# A nanobody against a PadR-like transcriptional regulator

The target was a PadR-like family protein from Thomasclavelia: MAREQYQRLTEPMFYLLLTVIEENHGYAMMQDIQMLSHNRVKVGNGTMYNLLDRFMNDGIIELTGVEARKKYYKITSKGLELLKQERRLLKQQIDDSDFLEK

The starting nanobody was: EVQLVESGGGLVQAGGSLRLSCAASGSISNFVIMGWYRQAPGKQRVVVASITSGGTTYYSNSVKGRFTISRDNAKNTVYLQMNSLKPEDTAVYYCWLFLSSGRRYWGQGTQVTVSS

Backbone model:
Amino acid sequence: MAREQYQRLTEPMFYLLLTVIEENHGYAMMQDIQMLSHNRVKVGNGTMYNLLDRFMNDGIIELTGVEARKKYYKITSKGLELLKQERRLLKQQIDDSDFLEK
Amino acid sequence: EVQLVESGGGLVQAGGSLRLSCAASGSISNFVIMGWYRQAPGKQRVVVASITSGGTTYYSNSVKGRFTISRDNAKNTVYLQMNSLKPEDTAVYYCWLFLSSGRRYWGQGTQVTVSS
Repeated sequence: MAREQYQRLTEPMFYLLLTVIEENHGYAMMQDIQMLSHNRVKVGNGTMYNLLDRFMNDGIIELTGVEARKKYYKITSKGLELLKQERRLLKQQIDDSDFLEK
Repeated sequence: EVQLVESGGGLVQAGGSLRLSCAASGSISNFVIMGWYRQAPGKQRVVVASITSGGTTYYSNSVKGRFTISRDNAKNTVYLQMNSLKPEDTAVYYCWLFLSSGRRYWGQGTQVTVSS
């Protein structure tokens, strides 16, 4: 296996990947991010396109089809593992900072 | 596989009230979040209110204190009680559902018009 450098997912990356667990397209993904994040995370068109490009190049998502001029994407098994790993790291940070709630 | 059936929209005078309902047909036992978007003429669609499967609610600043989202688990229905309505609340209101499978569903939207 190639040696992989793990990257942390930024908050926009994390929510974007949640929206492509099932097949999805750009405009709908932006709307889904807003709902899932309770309007905290907003991803503009340019940023969305750059992230999709990067994720495809890194094998994190894949193009699943084009219909009515919309490109559809879905998370890969590599992408799902990165998403799950980020979730684990976030939980670890919560646990490590538990003394703040005492 | 899931259909969202919206009701409760209409024309109302400023200061009045409306209650929107969104009933889900089919299985939503794995839902993550349900809620309402609205889209006013010439504006982007924005989240109005939402409720998670755990009962946590969110309200946009423009509706906080005036709108209340609630859920009837037995009927797979989410409600939006809209009080003290303003002309600025005029929009098409869309019900929205997100499942843990990643699937999402939208209603067709219901028009709310608030006359001054």

The site ran from the target's Leu18 to Asn39, with helical Gln31, Asp32, Met35 and Leu36 flanked by the loop residues Ile21, Glu22, His38 and Asn39. Numbering is sequential along each chain, with no antibody scheme applied. All structures and binding effects here came from computation rather than experiment.

## CDR3 and the target's Asp32

The first variant put phenylalanine in place of both the binder's Gly35 (CDR1) and Arg104 (CDR3). Predicted binding was weaker. Gly35 had grazed the target's Met35, while Arg104 had formed a salt bridge with Asp32, hydrogen-bonded to the Glu23 backbone and rested against Asn24. Phenylalanine can make neither polar bond, and the variant could not be placed reliably on the target.

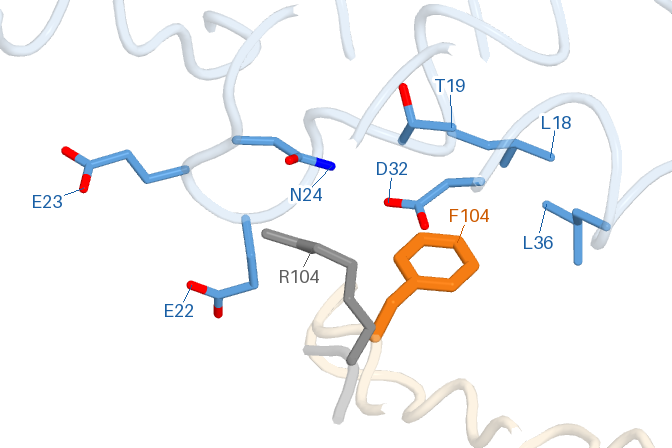
Phenylalanine (orange) in place of Arg104 (gray), near the target's Glu23, Asn24 and Asp32 (blue). Throughout, dashed lines are the polar contacts of just the one model drawn; a bond that most other predictions lack is treated as absent in the text.

Next came methionine in place of both Ile33 and Phe98, with isoleucine in place of Arg104. This was predicted to be very damaging. Ile33 in CDR1 had lain against the target's Met35, and Phe98 in CDR3 against Leu36. Flexible methionines may have fitted less snugly, though the uncertain binding geometry left that open.

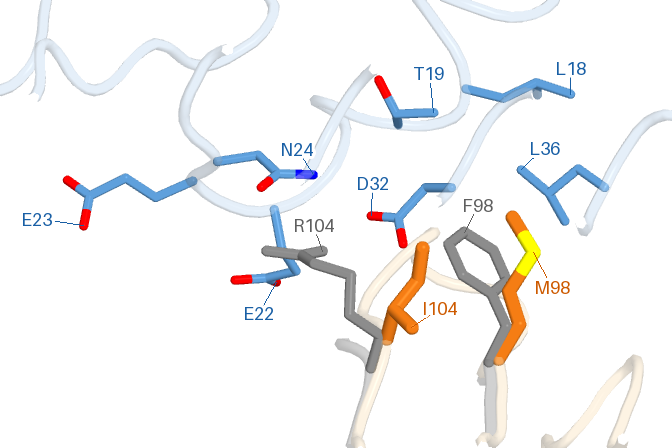
Isoleucine at 104 and methionine at 98, overlaid on the earlier pose, with target Leu18, Asp32 and Leu36.

With serine in place of Gly35, glutamine in place of Ser50 and leucine in place of Arg104, predicted binding was much weaker. Ser50 in CDR2 had only brushed the target's Met35 and His38. Two small residues grew and Asp32 lost its polar partner; no dependable complex emerged.

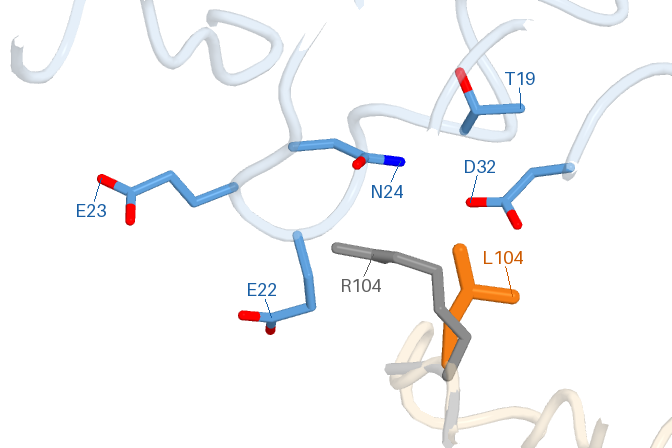
Leucine at 104, overlaid on the earlier pose, with target Glu23, Asn24 and Asp32.

Isoleucine in place of Phe98 and tyrosine in place of Arg104 were predicted to be highly damaging. The docking was unresolved, but branched isoleucine may have covered the target's Leu36 poorly, and tyrosine's hydroxyl sits on a bulky, rigid ring.

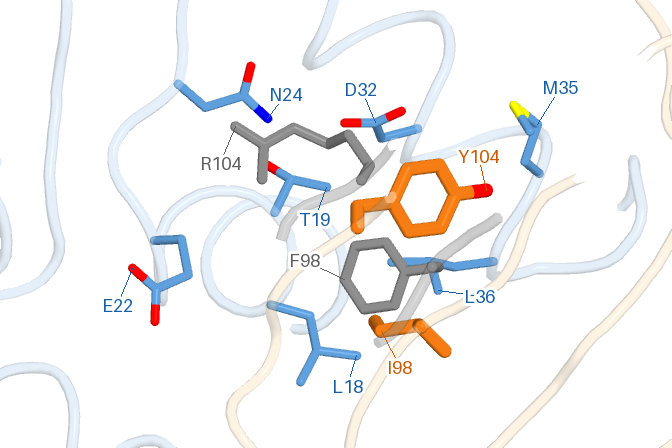
Tyrosine at 104 and isoleucine at 98, with target Asp32, Met35 and Leu36.

Another variant had leucine in place of Ser50 and lysine in place of both Tyr58 and Arg104. Predicted binding was far weaker, with no settled orientation. The charge at 104 survived, but CDR2 lost the ring of Tyr58, which had leaned on the target's His38 and Asn39.

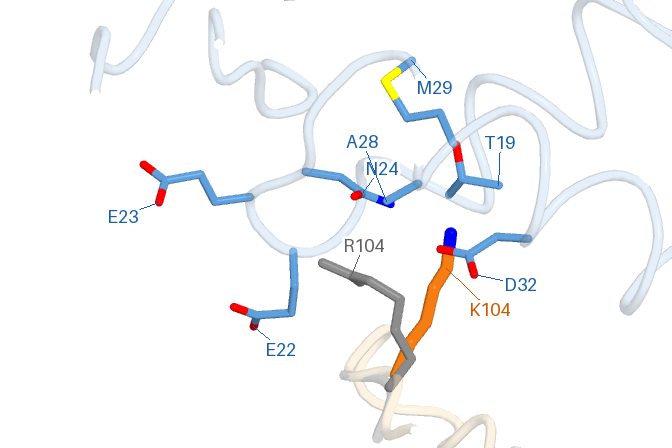
Lysine at 104, overlaid on the earlier pose, with target Glu22, Glu23 and Asp32.

Tyrosine in place of Phe98, phenylalanine in place of Gly102 and glutamate in place of Arg103, all in CDR3, were predicted to be severely damaging. Gly102 had skimmed the target's Ile21 and Glu22, and Arg103 had rested on Glu22. Crowding or repulsion between glutamates could be responsible, although the new arrangement was uncertain.

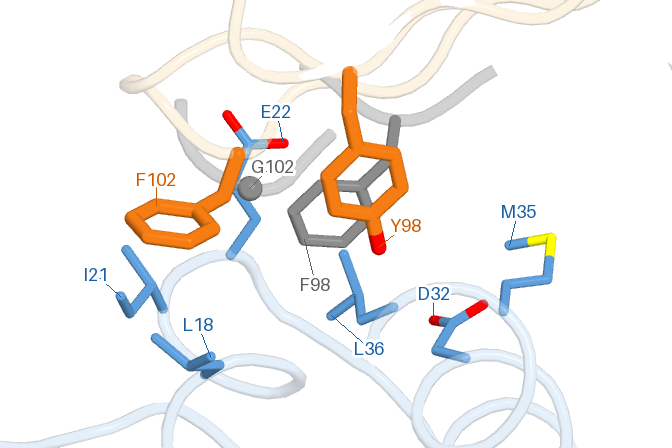
Phenylalanine at 102 and tyrosine at 98, with target Ile21, Glu22 and Leu36.

Isoleucine in place of Thr56 and glycine in place of Arg104 gave weaker predicted binding. Thr56 in CDR2 had made no lasting contact, and glycine offered the target's Asp32 no side chain. This variant also lacked a trustworthy model, so the starting nanobody remained the best design so far.

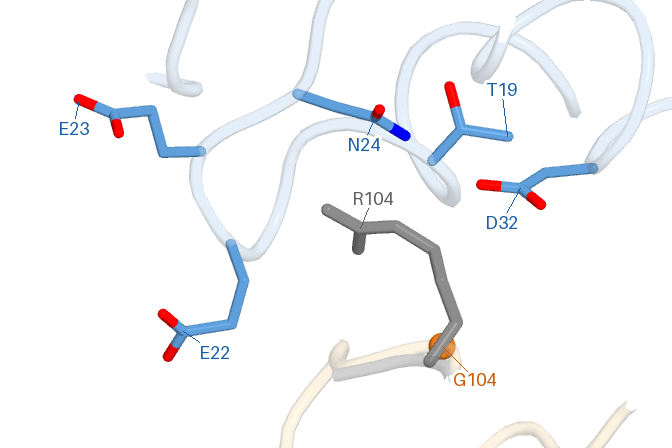
Glycine at 104, overlaid on the earlier pose, with target Asn24 and Asp32.

## Along the target's helix from Asp32 to His38

Phenylalanine in place of Ile33, leucine in place of Ser50 and threonine in place of Tyr58 were predicted to be very damaging. They added bulk near the target's Met35 and removed the ring beside His38. The complex became ill defined even with Arg104 intact.

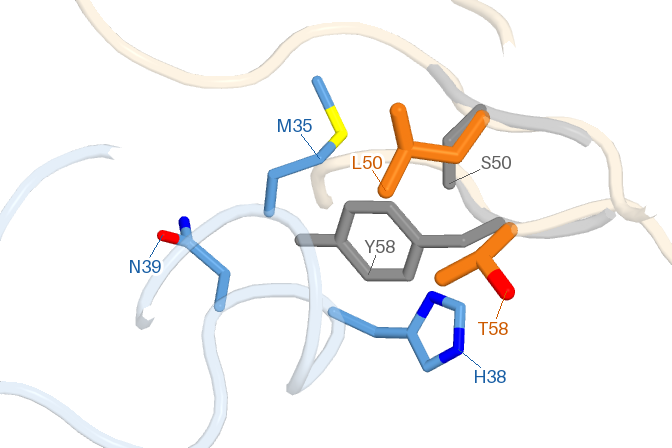
Threonine at 58 and leucine at 50, overlaid on the earlier pose, with target Met35, His38 and Asn39.

Serine in place of each of Ile33, Ile51 and Arg104 was predicted to be highly advantageous, and this became the best design so far. Ser104 gave up arginine's salt bridge and other contacts but hydrogen-bonded to the target's Asp32. Ser33 only grazed Met35, Leu36 and His38, and position 51 in CDR2 had no steady contact before or after.

Elsewhere, the binder's Ser50 gained a hydrogen bond to His38, and framework Val47 reached Asn39. Its Tyr37 lost contact with Gln31, and Trp96 stopped packing against Asp32. Smaller side chains may have let the nanobody settle toward His38. No single swap could take the credit, but the salt bridge was evidently dispensable in this setting.

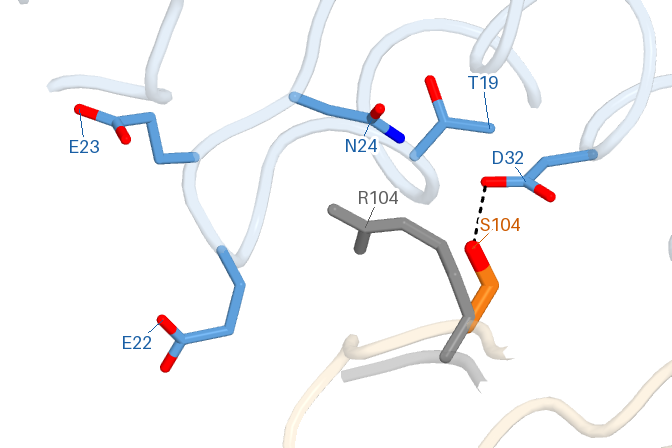
Serine in place of Arg104, with target Glu23, Asn24 and Asp32.

On this new background, glutamate in place of Gly35, arginine in place of Tyr58 and tyrosine in place of Phe98 made predicted binding much weaker. No clear binding mode appeared. Polar groups beside the target's hydrophobic Met35 and Leu36 may have been costly to bury, and His38 lost its tyrosine partner.

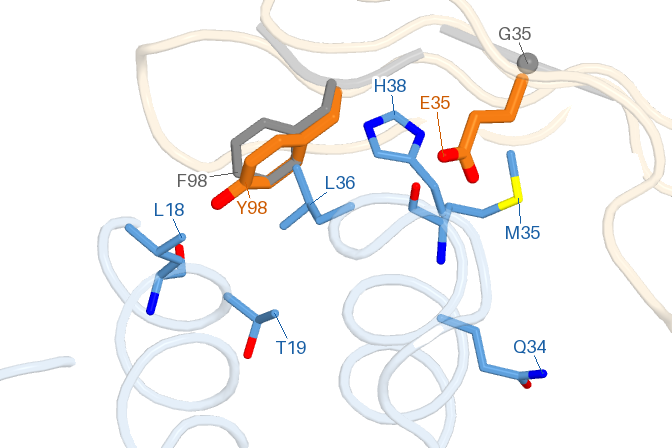
Tyrosine at 98 and glutamate at 35, overlaid on the earlier pose, with target Met35 and Leu36.

Threonine in place of Tyr58, leucine in place of Phe98 and valine in place of Arg103 were predicted to be strongly damaging. Arg103 had by then only skimmed the target's Glu22 and Glu23, so losing the rings on His38 and Leu36 seemed the likelier cause, though the docking was unreliable.

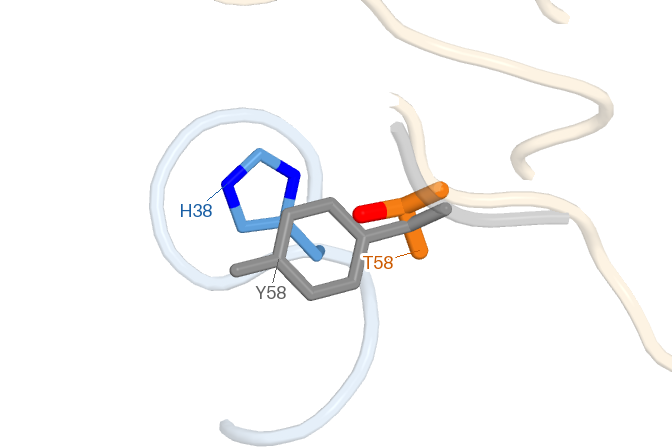
Threonine at 58, overlaid on the earlier pose, with target His38.

With valine in place of Ser33 and isoleucine in place of Thr57, predicted binding was far weaker. Val33 still brushed the target's Met35 and Leu36, though no longer His38. Position 57 in CDR2 made no steady contact either way, and the binder's Trp96 regained its packing against Asp32. These small shifts did not explain the loss.

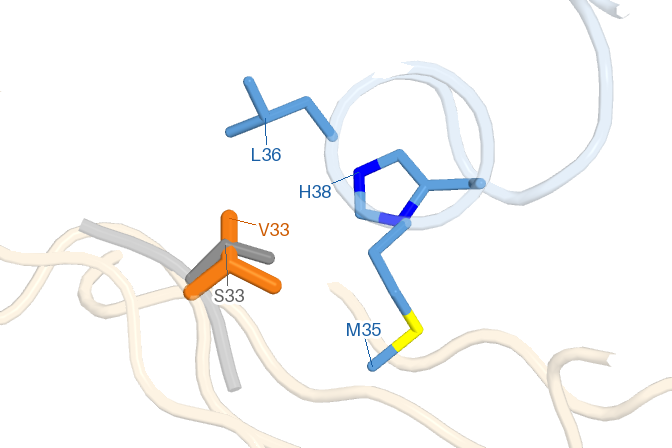
Valine in place of Ser33, with target Met35, Leu36 and His38.

Proline in place of Ser33 and phenylalanine in place of Ser104 were predicted to be very damaging, leaving the orientation in doubt. Proline may have strained CDR1, and phenylalanine could not keep the hydrogen bond to the target's Asp32.

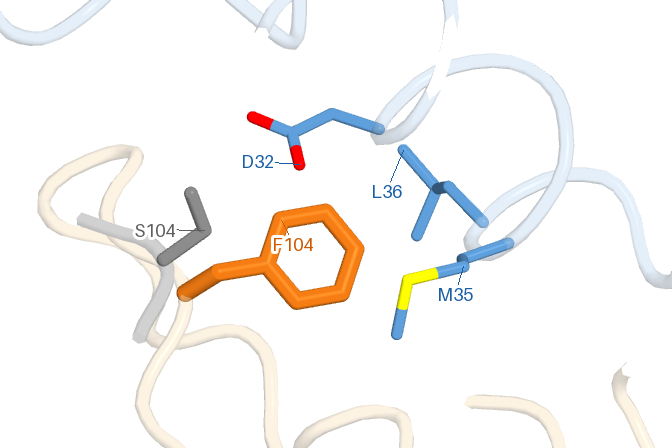
Phenylalanine in place of Ser104, with target Asp32, Met35 and Leu36.

## The target's Ile21, Leu36 and His38

Serine in place of Thr52 and alanine in place of Gly102 gave stronger predicted binding, and both swaps were carried forward. Alanine's methyl group packed against the target's Ile21, which glycine had only grazed. Position 52 in CDR2 still just brushed His38, but the binder's Thr56 now rested on that histidine, and Tyr58 packed against and hydrogen-bonded to Asn39. Either end of the interface could have supplied the gain.

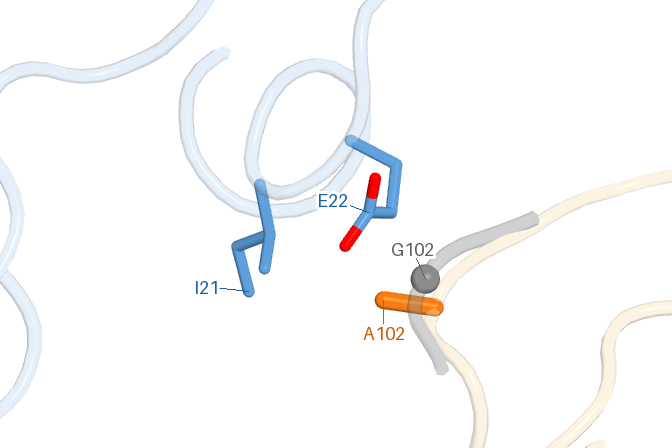
Alanine in place of Gly102, with target Ile21 and Glu22.

Isoleucine in place of the binder's Met34, aspartate in place of Gly54 and phenylalanine in place of Thr56 were predicted to be advantageous, giving a new best design so far. Positions 34 (CDR1) and 54 (CDR2) made no steady contact before or after. Phe56 lay against the target's His38, as threonine had. A ring may suit histidine's flat face, but the contacts alone did not account for the gain.

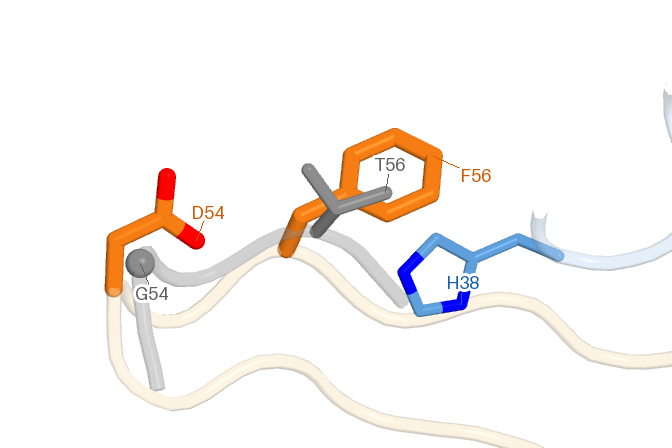
Phenylalanine at 56 and aspartate at 54, with target His38.

Isoleucine in place of Ser51 and tyrosine in place of Phe98 made predicted binding much weaker, with no reliable complex. Ser51 had come to graze the target's His38. Restoring bulk there, or adding a hydroxyl near Leu36, may have upset the fit.

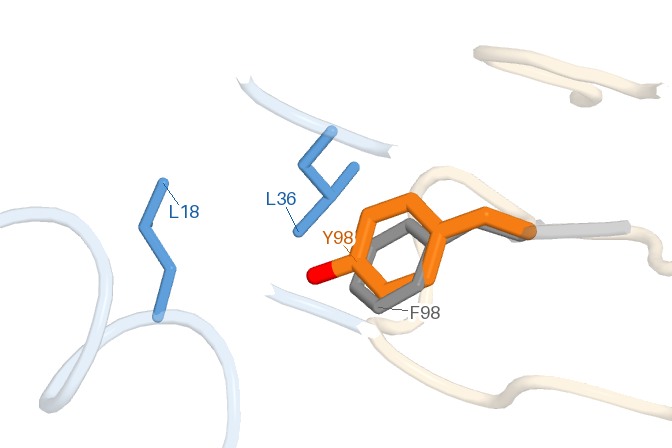
Tyrosine in place of Phe98, with target Leu18 and Leu36.

Leucine in place of Phe56, isoleucine in place of Tyr58 and tyrosine in place of Phe98 were predicted to be severely damaging. The geometry was uncertain, but the swaps removed both rings on the target's His38 and the hydroxyl available to Asn39.

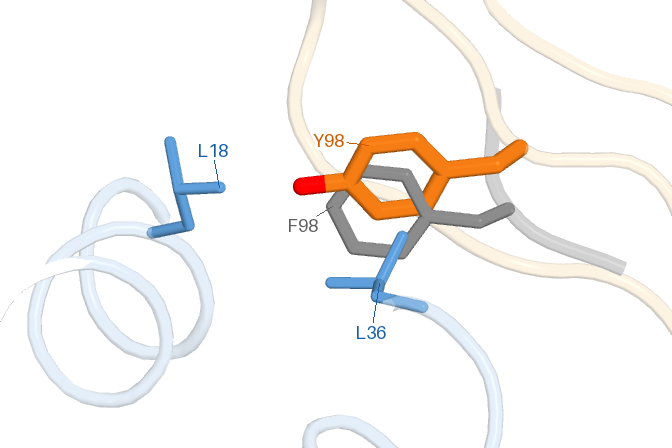
Tyrosine at 98, with target Leu18 and Leu36.

## What the target wants

The best design overall kept Ser33, Ile34, Ser51, Ser52, Asp54, Phe56, Ala102 and Ser104. Its interface was modelled with confidence, and its predicted binding was much stronger than at the start: EVQLVESGGGLVQAGGSLRLSCAASGSISNFVSIGWYRQAPGKQRVVVASSSSDGFTYYSNSVKGRFTISRDNAKNTVYLQMNSLKPEDTAVYYCWLFLSSARSYWGQGTQVTVSS

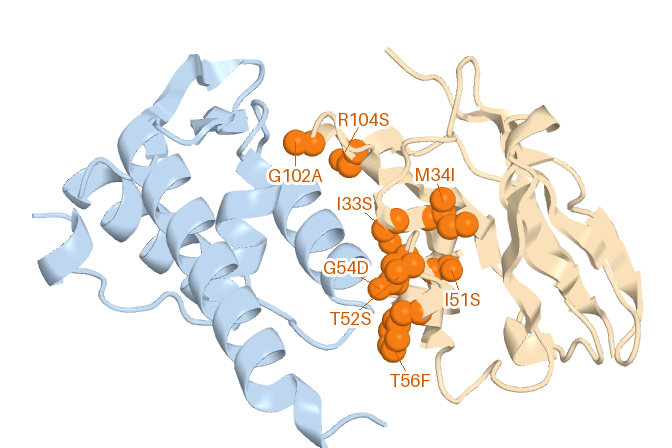
The final complex, with the target pale blue, the binder pale orange and the changed side chains as orange spheres.

The predictions favor a hydrophobic core with hydrogen bonds around it. The binder's Trp96 covered the target's Met35 and Leu36, helped by Val47 on Met35 and Phe98 on Leu36, while Trp96 and small, polar Ser104 both hydrogen-bonded to Asp32. Framework Tyr37 and Arg45 met Gln31, and Trp106 lay on Ala28.

At one edge, the models favor aromatic Phe56 and Tyr58 against the target's His38, with hydrogen bonds from Ser50 to His38 and from Tyr58 to Asn39. At the other, they favor a small alanine at 102 against Ile21, with Arg103 beside Glu22.

They disfavor replacing the binder's Phe98 or Tyr58, enlarging Gly35 or Ser50, restoring bulk at 33 or 51, and putting large hydrophobic residues at 104. Every swap came with others, so these preferences remain inferences from combinations.